# A minibinder against the leucine-responsive regulatory protein

The target is the leucine-responsive regulatory protein of Alphaproteobacteria, a member of a family of bacterial transcription regulators. Its binding site consists of a helix, a neighbouring β-strand and the loop between them. Every structure and binding effect described here is computed, and none is measured.

Target sequence: MKLDSLDLKILCALQTDGRITKLKLAEAVNLSPSACFERMRRLEQQGLITGYHADVDLRKLMRASFIFVEVTLKTHRRVDFERFEQHINAVPEVLECYAIGGGVDYILKMVATDIAHYQEEIDALLEADIGIDRYFTYIVTKPVKRSLEYPVRDLLARE

Starting binder, 63 residues: MKIVYEVKEVKTKRRTLVRVFAAPEGKSADEDGVFQIADLPVKEGQTVEEVAEIAIKELKERQ

Here is the predicted structure of the unmutated complex.
């Protein structure tokens, strides 16, 4: 997929403010509103922009902990991975799950109101018979940085 | 910071695990100090104590 400089400006602006008005976005990238809208629509239709979401500060609403979990499965057949992944996709407290290389099969990001809540969730996963051998859990003590913005121009400039 | 390790035996319908909590000195497993947990299965031929030593060693190596 090839993007020109105006497409990149639109993409970057939307990453910063997904509720930017069509008028303000067009002004920011020096396009007419109709031309800007057509470029936005194309980026969406091509699947580069997958959606728009509120970024919620959960800790202003409630006490919450974010937790990273390294998971190793007992066996490593295709059906073992499929069984685990199918279950994990249905667990609301699991926000992210990544298959990774090395001596660990998955990294999860989870959310819980406290350590007791997290222990209930992990115990439920252990009881679900989804092939888990062992866990290693890292509780976030300080969220230092979380960016929703990819540095697209910088990444594209590398050769 | 001095880290203390608390060990619990966890029994499920299917197996026994050792759960080890890492926290700063002066905290317990149920307090706001916990920052790492290891859950390791107790396999045939192992004791809970042997698995706890393994889990603590692995947590220390991850420090």
């Amino acid at each position: 997929m090839k993007l020109d400089s105006l497409d990149l400006k639109i993409l970057c602006a939307l990453q910063t403010d997904g509720r930017i008005t069509k008028l303000k976005l067009a002004e920011a990238v020096n396009l007419s509103p109709s031309a800007c809208f057509e470029r936005m629509r194309r980026l969406e239709q091509q699947g580069l922009i997958t959606g728009y979401h509120a970024d919620v500060d959960l800790r202003k609403l409630m006490r919450a902990s974010f937790i990273f979990v390294e998971v190793t499965l007992k066996t490593h057949r295709r059906v073992d991975f499929e069984r685990f992944e199918q279950h994990i996709n249905a667990v609301p407290e699991v926000l992210e799950c990544y298959a990774i290389g090395g001596g660990v099969d998955y990294i999860l990001k989870m959310v819980a109101t406290d350590i007791a809540h997290y222990q209930e969730e992990i115990d439920a996963l252990l009881e679900a018979d989804i092939g888990i051998d062992r866990y290693f859990t890292y509780i976030v003590t300080k969220p230092v940085k979380r960016s929703l913005e990819y540095p697209v121009r910088d990444l594209l400039a590398r050769e | 910071m001095k880290i203390v390790y608390e060990v619990k035996e966890v029994k499920t319908k299917r197996r026994t695990l050792v759960r080890v909590f890492a926290a700063p000195e002066g905290k317990s497993a149920d307090e706001d100090g916990v920052f790492q947990i290891a859950d390791l299965p107790v396999k045939e031929g192992q004791t809970v104590e042997e698995v706890a030593e393994i889990a603590i060693k692995e947590l220390k190596e991850r420090q």

The binder's third strand pairs, backbone to backbone, with the target strand running from Tyr135 to Ile139. Its second strand faces the target helix that carries Gln119, Asp123 and Leu126. A binder loop reaches toward the target's Glu127, Asp129 and Lys74, while the binder's helix lies over the target's Phe136. Each variant is built on the best design so far and compared with it.

## The binder's sheet and helix

Computationally, the binder with arginine 19 changed to valine binds far less favorably than the starting design. From the second strand, Arg19 forms a salt bridge with the target's Asp123. Valine is short and uncharged, so it cannot replace that link, which may be why the variant has no reliable placement on the target. Arginine stays.

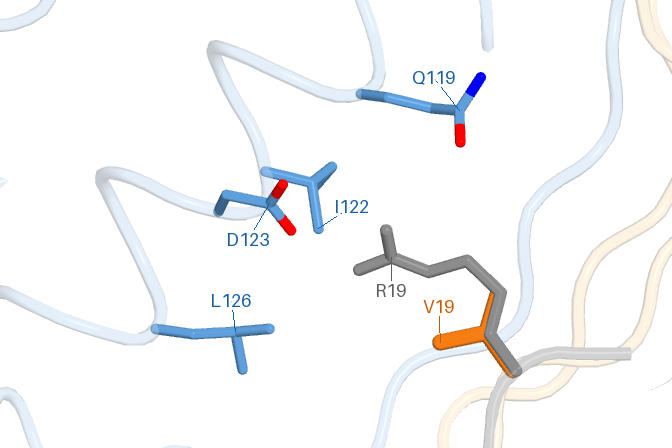
Arginine 19 to valine, laid onto the earlier design's pose near the target's Gln119, Asp123 and Leu126, with the old side chain gray, the new one orange and target residues blue. Throughout, dashed lines are the polar contacts of just the one model drawn; a bond that most other predictions lack is treated as absent in the text.

With alanine 38 changed to leucine, the predicted grip neither tightens nor loosens. Both residues rest against the target's Phe136 from the third strand. Some hydrogen bonds appear elsewhere, but the binder's Leu40 and Glu58 lose touch with that ring, so the larger side chain seems to trade contacts with its neighbours. Alanine is retained.

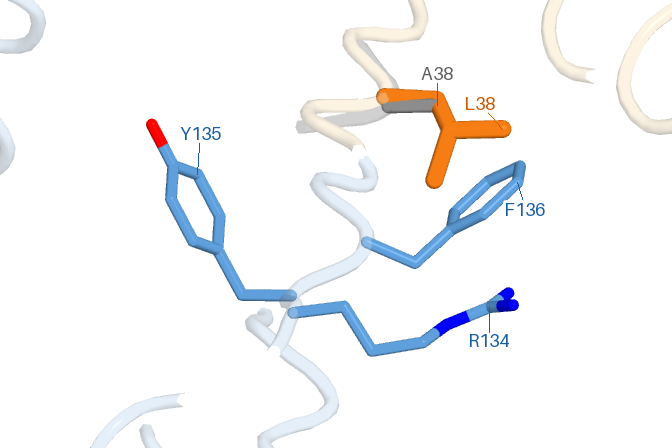
Alanine 38 to leucine, with the target's Arg134, Tyr135 and Phe136.

Swapping proline 41 to valine does not appreciably alter modelled binding. At the end of the third strand, Pro41 touches the target's Asp133. Valine, which has the backbone NH that proline lacks, adds a backbone hydrogen bond to Asp133 and also reaches the target's Lys74. However, the binder shifts, and its loop loses contacts with the target's Glu127 and Asp129. Gains and losses appear to cancel, and proline remains.

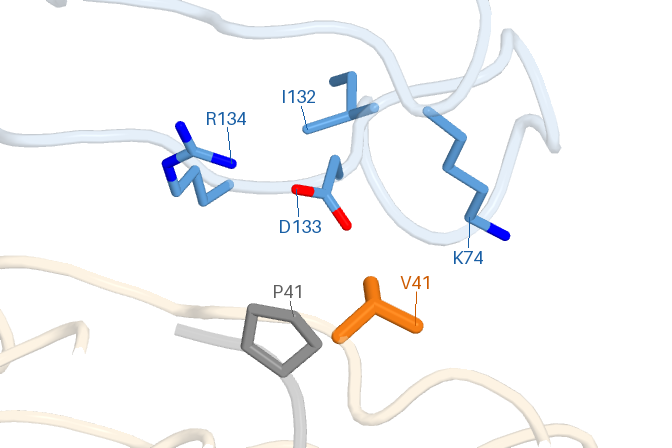
Proline 41 to valine, with the target's Lys74, Asp133 and Arg134.

Changing arginine 62 to leucine is predicted to make binding weaker. From the binder's helix, Arg62 forms a salt bridge with the target's Glu70, lies against Phe136 and hydrogen-bonds to Tyr138. Leucine could offer only the nonpolar part of this, and the model finds no dependable arrangement for the complex. The mutation is dropped.

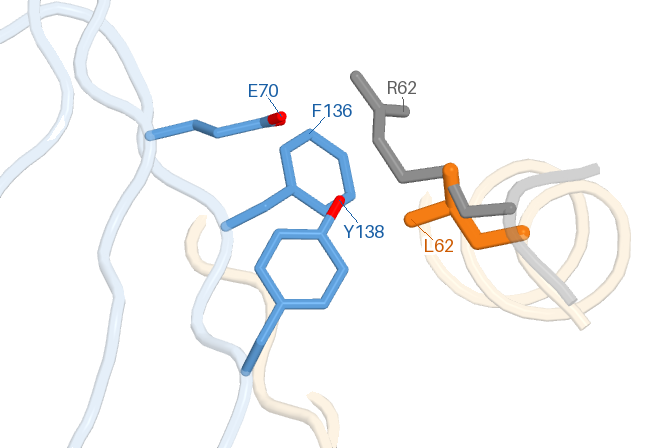
Arginine 62 to leucine, with the target's Glu70, Phe136 and Tyr138.

Glutamine 36 to glycine has essentially no effect on computed binding. Gln36, in the third strand, leans on the target's Tyr138, whereas glycine only grazes Thr137. Meanwhile the binder's Arg19 gains hydrogen bonds to the target's Gln119 and Tyr135. Either these compensate or glutamine contributes little. The starting design remains the best so far.

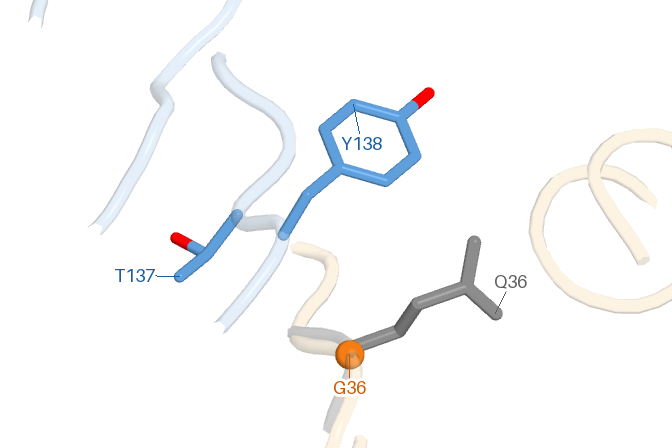
Glutamine 36 to glycine, with the target's Thr137 and Tyr138.

Judged against that design, alanine 38 to arginine confers diminished predicted binding. Alanine's contact with the target's Phe136 gives way to an uncertain binding mode. Since leucine is tolerated here, extra bulk alone is an unlikely explanation. A long, positive side chain may sit poorly among nonpolar neighbours and near the target's Arg134. It is not kept.

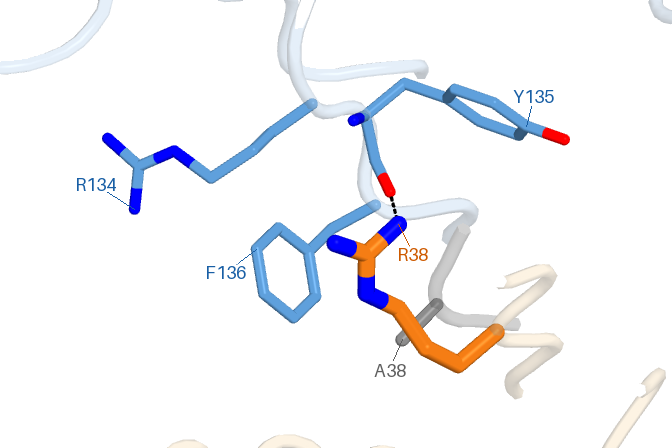
Alanine 38 to arginine, with the target's Arg134, Tyr135 and Phe136.

## The face toward the target's helix

In the calculations, the binder carrying leucine 17 to tyrosine binds more favorably than the best design so far. Leu17, in the second strand, nestles against the target's Leu126. Tyrosine preserves that contact and adds a hydrogen bond to the backbone of the target's Ile132, plausibly because it combines a nonpolar ring with a polar tip. The binder's Lys8 and Arg19 also gain hydrogen bonds to the target's Gln119. Tyr17 is carried forward.

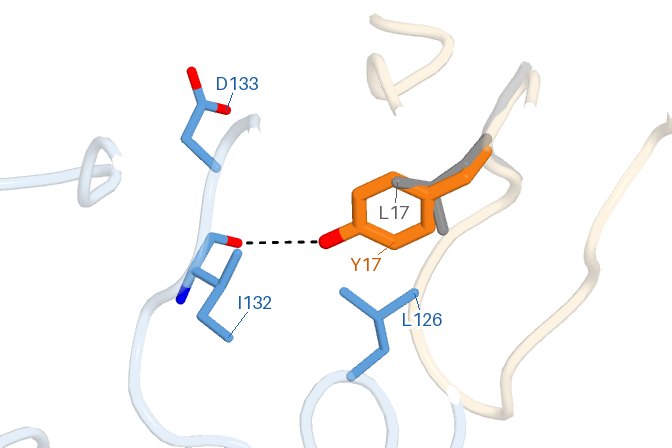
Leucine 17 to tyrosine, with the target's Leu126, Ile132 and Asp133.

The modelled grip of the arginine 19 to lysine variant loosens sharply. Arg19 now hydrogen-bonds to the target's Gln119 and Tyr135 while bridging to Asp123. Lysine keeps the charge, yet the complex can no longer be placed with confidence. Together with the valine result, this suggests that the site needs arginine's reach and its flat guanidinium group, which can serve several partners at once. Arg19 stays.

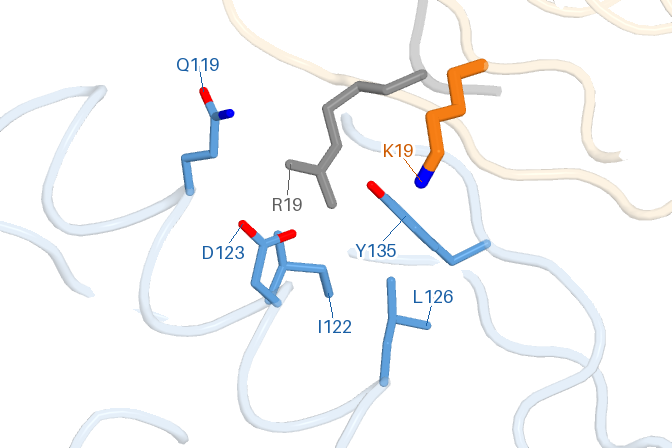
Arginine 19 to lysine, with the target's Gln119, Asp123 and Tyr135.

Introduced into the best design so far, lysine 8 to glutamine leaves predicted binding about where it is. Lys8, in the first strand, hydrogen-bonds to the target's Gln119, which the shorter glutamine hardly reaches. That bond seems to be worth little, as is common where water competes for polar groups. Lysine is left in place.

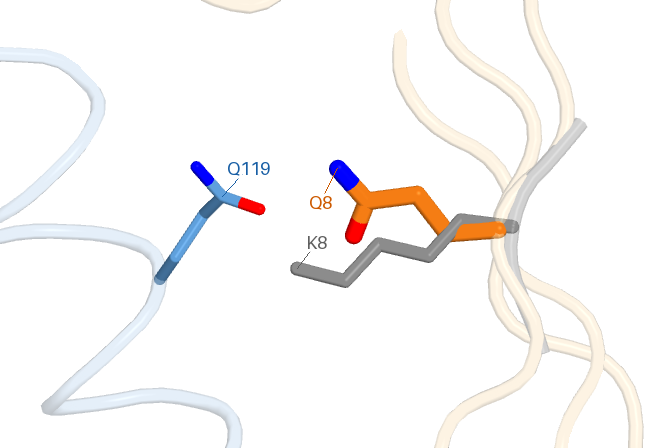
Lysine 8 to glutamine, with the target's Gln119.

## The paired strand and the flanking loop

Mutating isoleucine 37 to leucine is expected to make binding much weaker. Ile37, in the middle of the third strand, fits against the target's Tyr118 and Thr137 and pairs with the backbone of Thr137. With leucine, no trustworthy docking emerges. The two residues are isomers, so shape is the likely cause: isoleucine branches next to the backbone, which favors strands and may suit this spot. Isoleucine is retained.

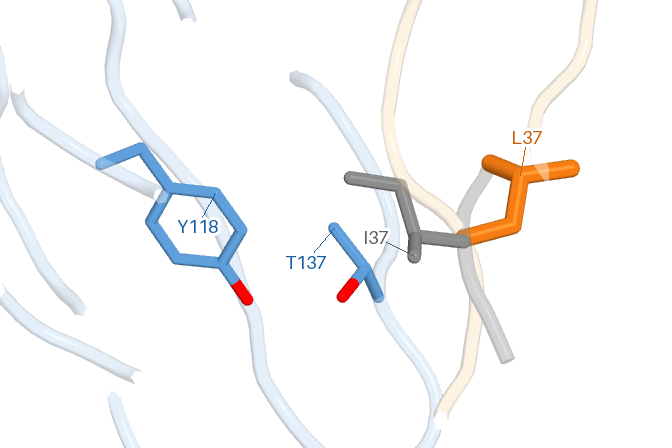
Isoleucine 37 to leucine, with the target's Tyr118 and Thr137.

Aspartate 39 to asparagine improves predicted binding. Both third-strand residues pair with the backbone of the target's Tyr135 and touch that residue. Aspartate's additional hydrogen bond to Tyr135 disappears, as do those made by the binder's Lys8, Lys13 and Tyr17, so the contacts do not explain the gain. Perhaps a neutral amide is easier to bury than a charge. Asn39 joins the best design so far.

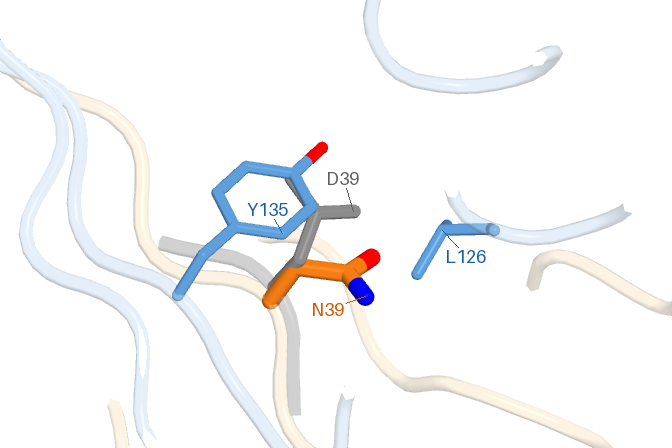
Aspartate 39 to asparagine, with the target's Leu126 and Tyr135.

Relative to this design, arginine 15 to methionine confers no real change in computed binding. In the loop, Arg15 forms a salt bridge with the target's Asp133 but also lies against the like-charged Lys74. Methionine makes no lasting contact. Removing an attraction and a repulsion together may amount to little, and the variant is set aside.

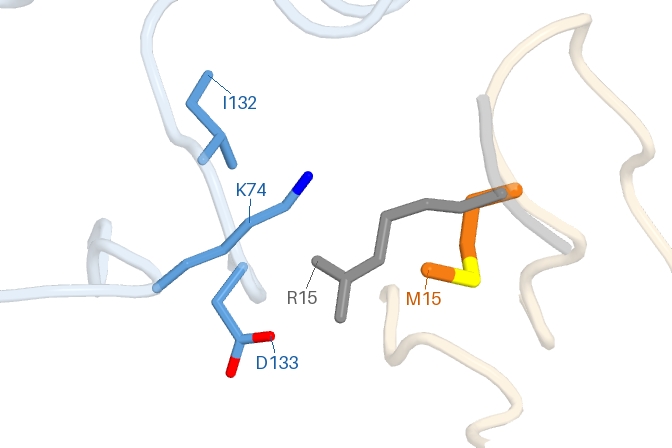
Arginine 15 to methionine, with the target's Lys74, Ile132 and Asp133.

Computationally, glutamine 36 to methionine compares favorably with the best design so far. Old and new side chains both lie against the target's Tyr138, so the contacts alone show no reason. Methionine's flexible, nonpolar chain probably suits an aromatic face better. This fits the glycine result, in which glutamine is hardly missed. Met36 is carried forward.

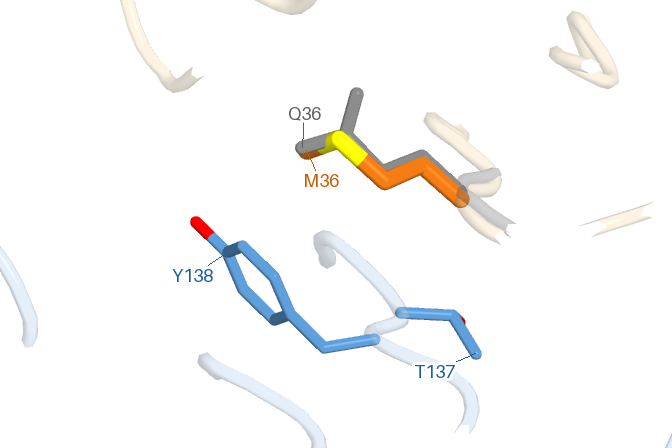
Glutamine 36 to methionine, with the target's Thr137 and Tyr138.

With arginine 19 to tryptophan and phenylalanine 35 to tyrosine together, the predicted grip loosens greatly. Beforehand, Arg19 binds the target's Asp123 and Tyr135, and Phe35 in the third strand pairs with the backbone of the target's Ile139. Afterward, the binder's position is uncertain. The other substitutions at position 19 make tryptophan the likelier cause, but the two effects cannot be separated. Neither mutation is kept.

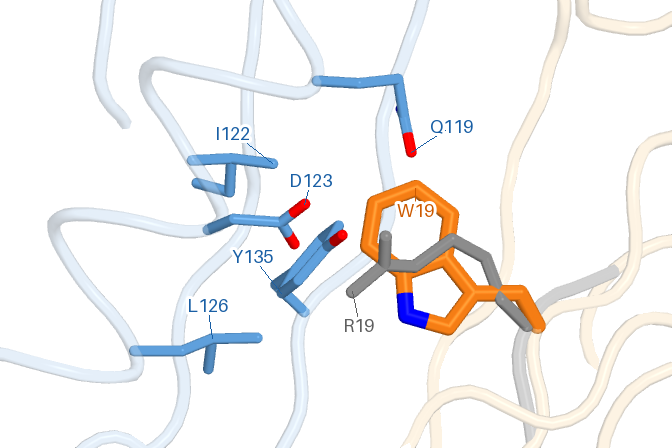
Arginine 19 to tryptophan, laid onto the earlier design's pose near the target's Gln119, Asp123 and Tyr135.

Swapped into the best design so far, arginine 14 to proline impairs modelled binding. From the loop, Arg14 hydrogen-bonds to the backbone of the target's Glu127 and forms a salt bridge with Asp129. Proline holds no persistent contact and may also constrain the loop. A positive side chain seems well suited to this acidic end of the target's helix, and arginine stays.

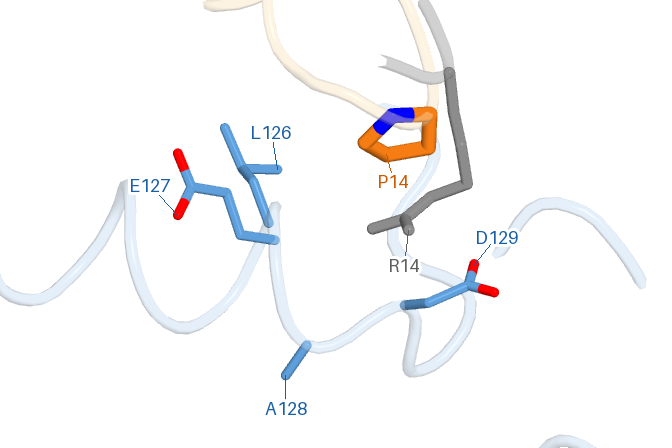
Arginine 14 to proline, with the target's Leu126, Glu127 and Asp129.

Adding alanine 38 to methionine along with leucine 40 to isoleucine is predicted to make binding far weaker. In the third strand, methionine keeps alanine's contact with the target's Phe136. Leu40 touches both Phe136 and Arg134 of the target, but isoleucine reaches only Arg134, and the binder's Glu58 also leaves the ring. Disturbed packing is plausible, although the leucine 38 variant loses similar contacts without penalty. Neither mutation can be singled out, and both are dropped.

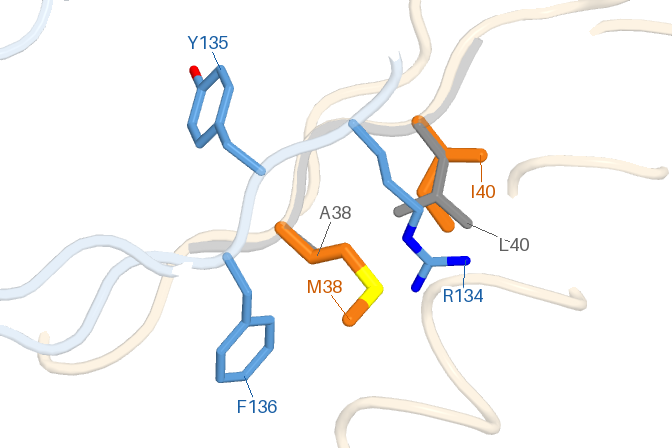
Alanine 38 to methionine and leucine 40 to isoleucine, with the target's Arg134, Tyr135 and Phe136.

Arginine 15 to glutamate, combined with phenylalanine 21 to methionine, improves computed binding. Glu15 gives up arginine's salt bridge with the target's Asp133 but turns the repulsion with Lys74 into a salt bridge. In the second strand, Phe21 rests on the target's Gln119, which methionine only brushes. The binder's Lys8 regains its bond to Gln119, and its Thr12 meets the target's Leu126. Charge reversal is an appealing explanation, but neither mutation is tested alone. Both are kept.

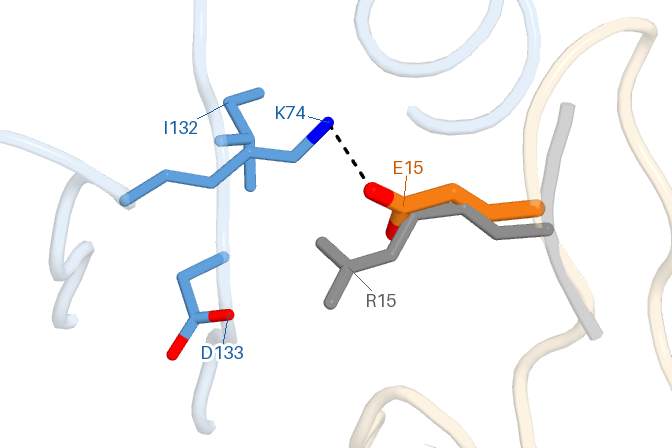
Arginine 15 to glutamate, with the target's Lys74, Ile132 and Asp133.

## The whole interface

This last variant is the best overall, with Glu15, Tyr17, Met21, Met36 and Asn39. It is predicted to bind far better than the starting design, through a confidently modelled interface in which Tyr17 again bonds to the target's Ile132.

Final binder: MKIVYEVKEVKTKRETYVRVMAAPEGKSADEDGVFMIANLPVKEGQTVEEVAEIAIKELKERQ

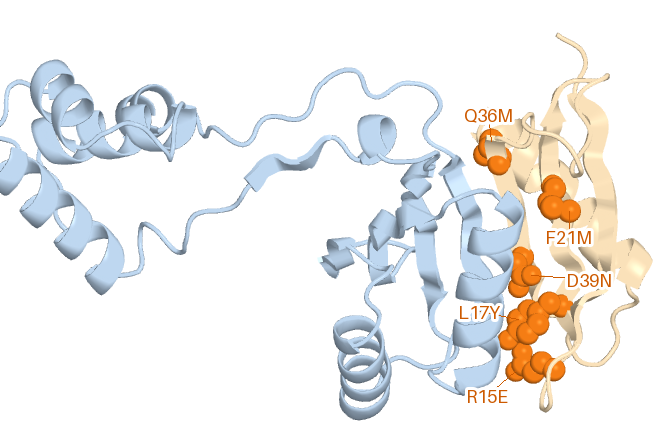
The final complex, with the target pale blue, the binder pale orange and the side chains that differ from the start as orange spheres.

The predictions favor a binder strand paired with the target from Tyr135 to Ile139. Along it, they prefer methionine at binder position 36 against Tyr138, isoleucine at 37 against Tyr118, and neutral asparagine at 39 beside Tyr135. Alanine 38 and leucine 40 suit the surface around the target's Phe136.

Binder arginines appear to anchor the edges: position 19 at the target's Asp123, position 14 at Asp129 and position 62 at Glu70. Tyrosine at binder position 17 suits the target's Leu126 and the backbone of Ile132. Glutamate at 15, facing the target's Lys74, is favored at least in company with methionine at 21, while binder positions 8 and 41 look more forgiving.

The predictions argue against giving up those arginines, against arginine at 38, and against combining methionine 38 with isoleucine 40. They also warn against assuming that similar residues are interchangeable, since lysine at 19 and leucine at 37 each carry a large computed cost.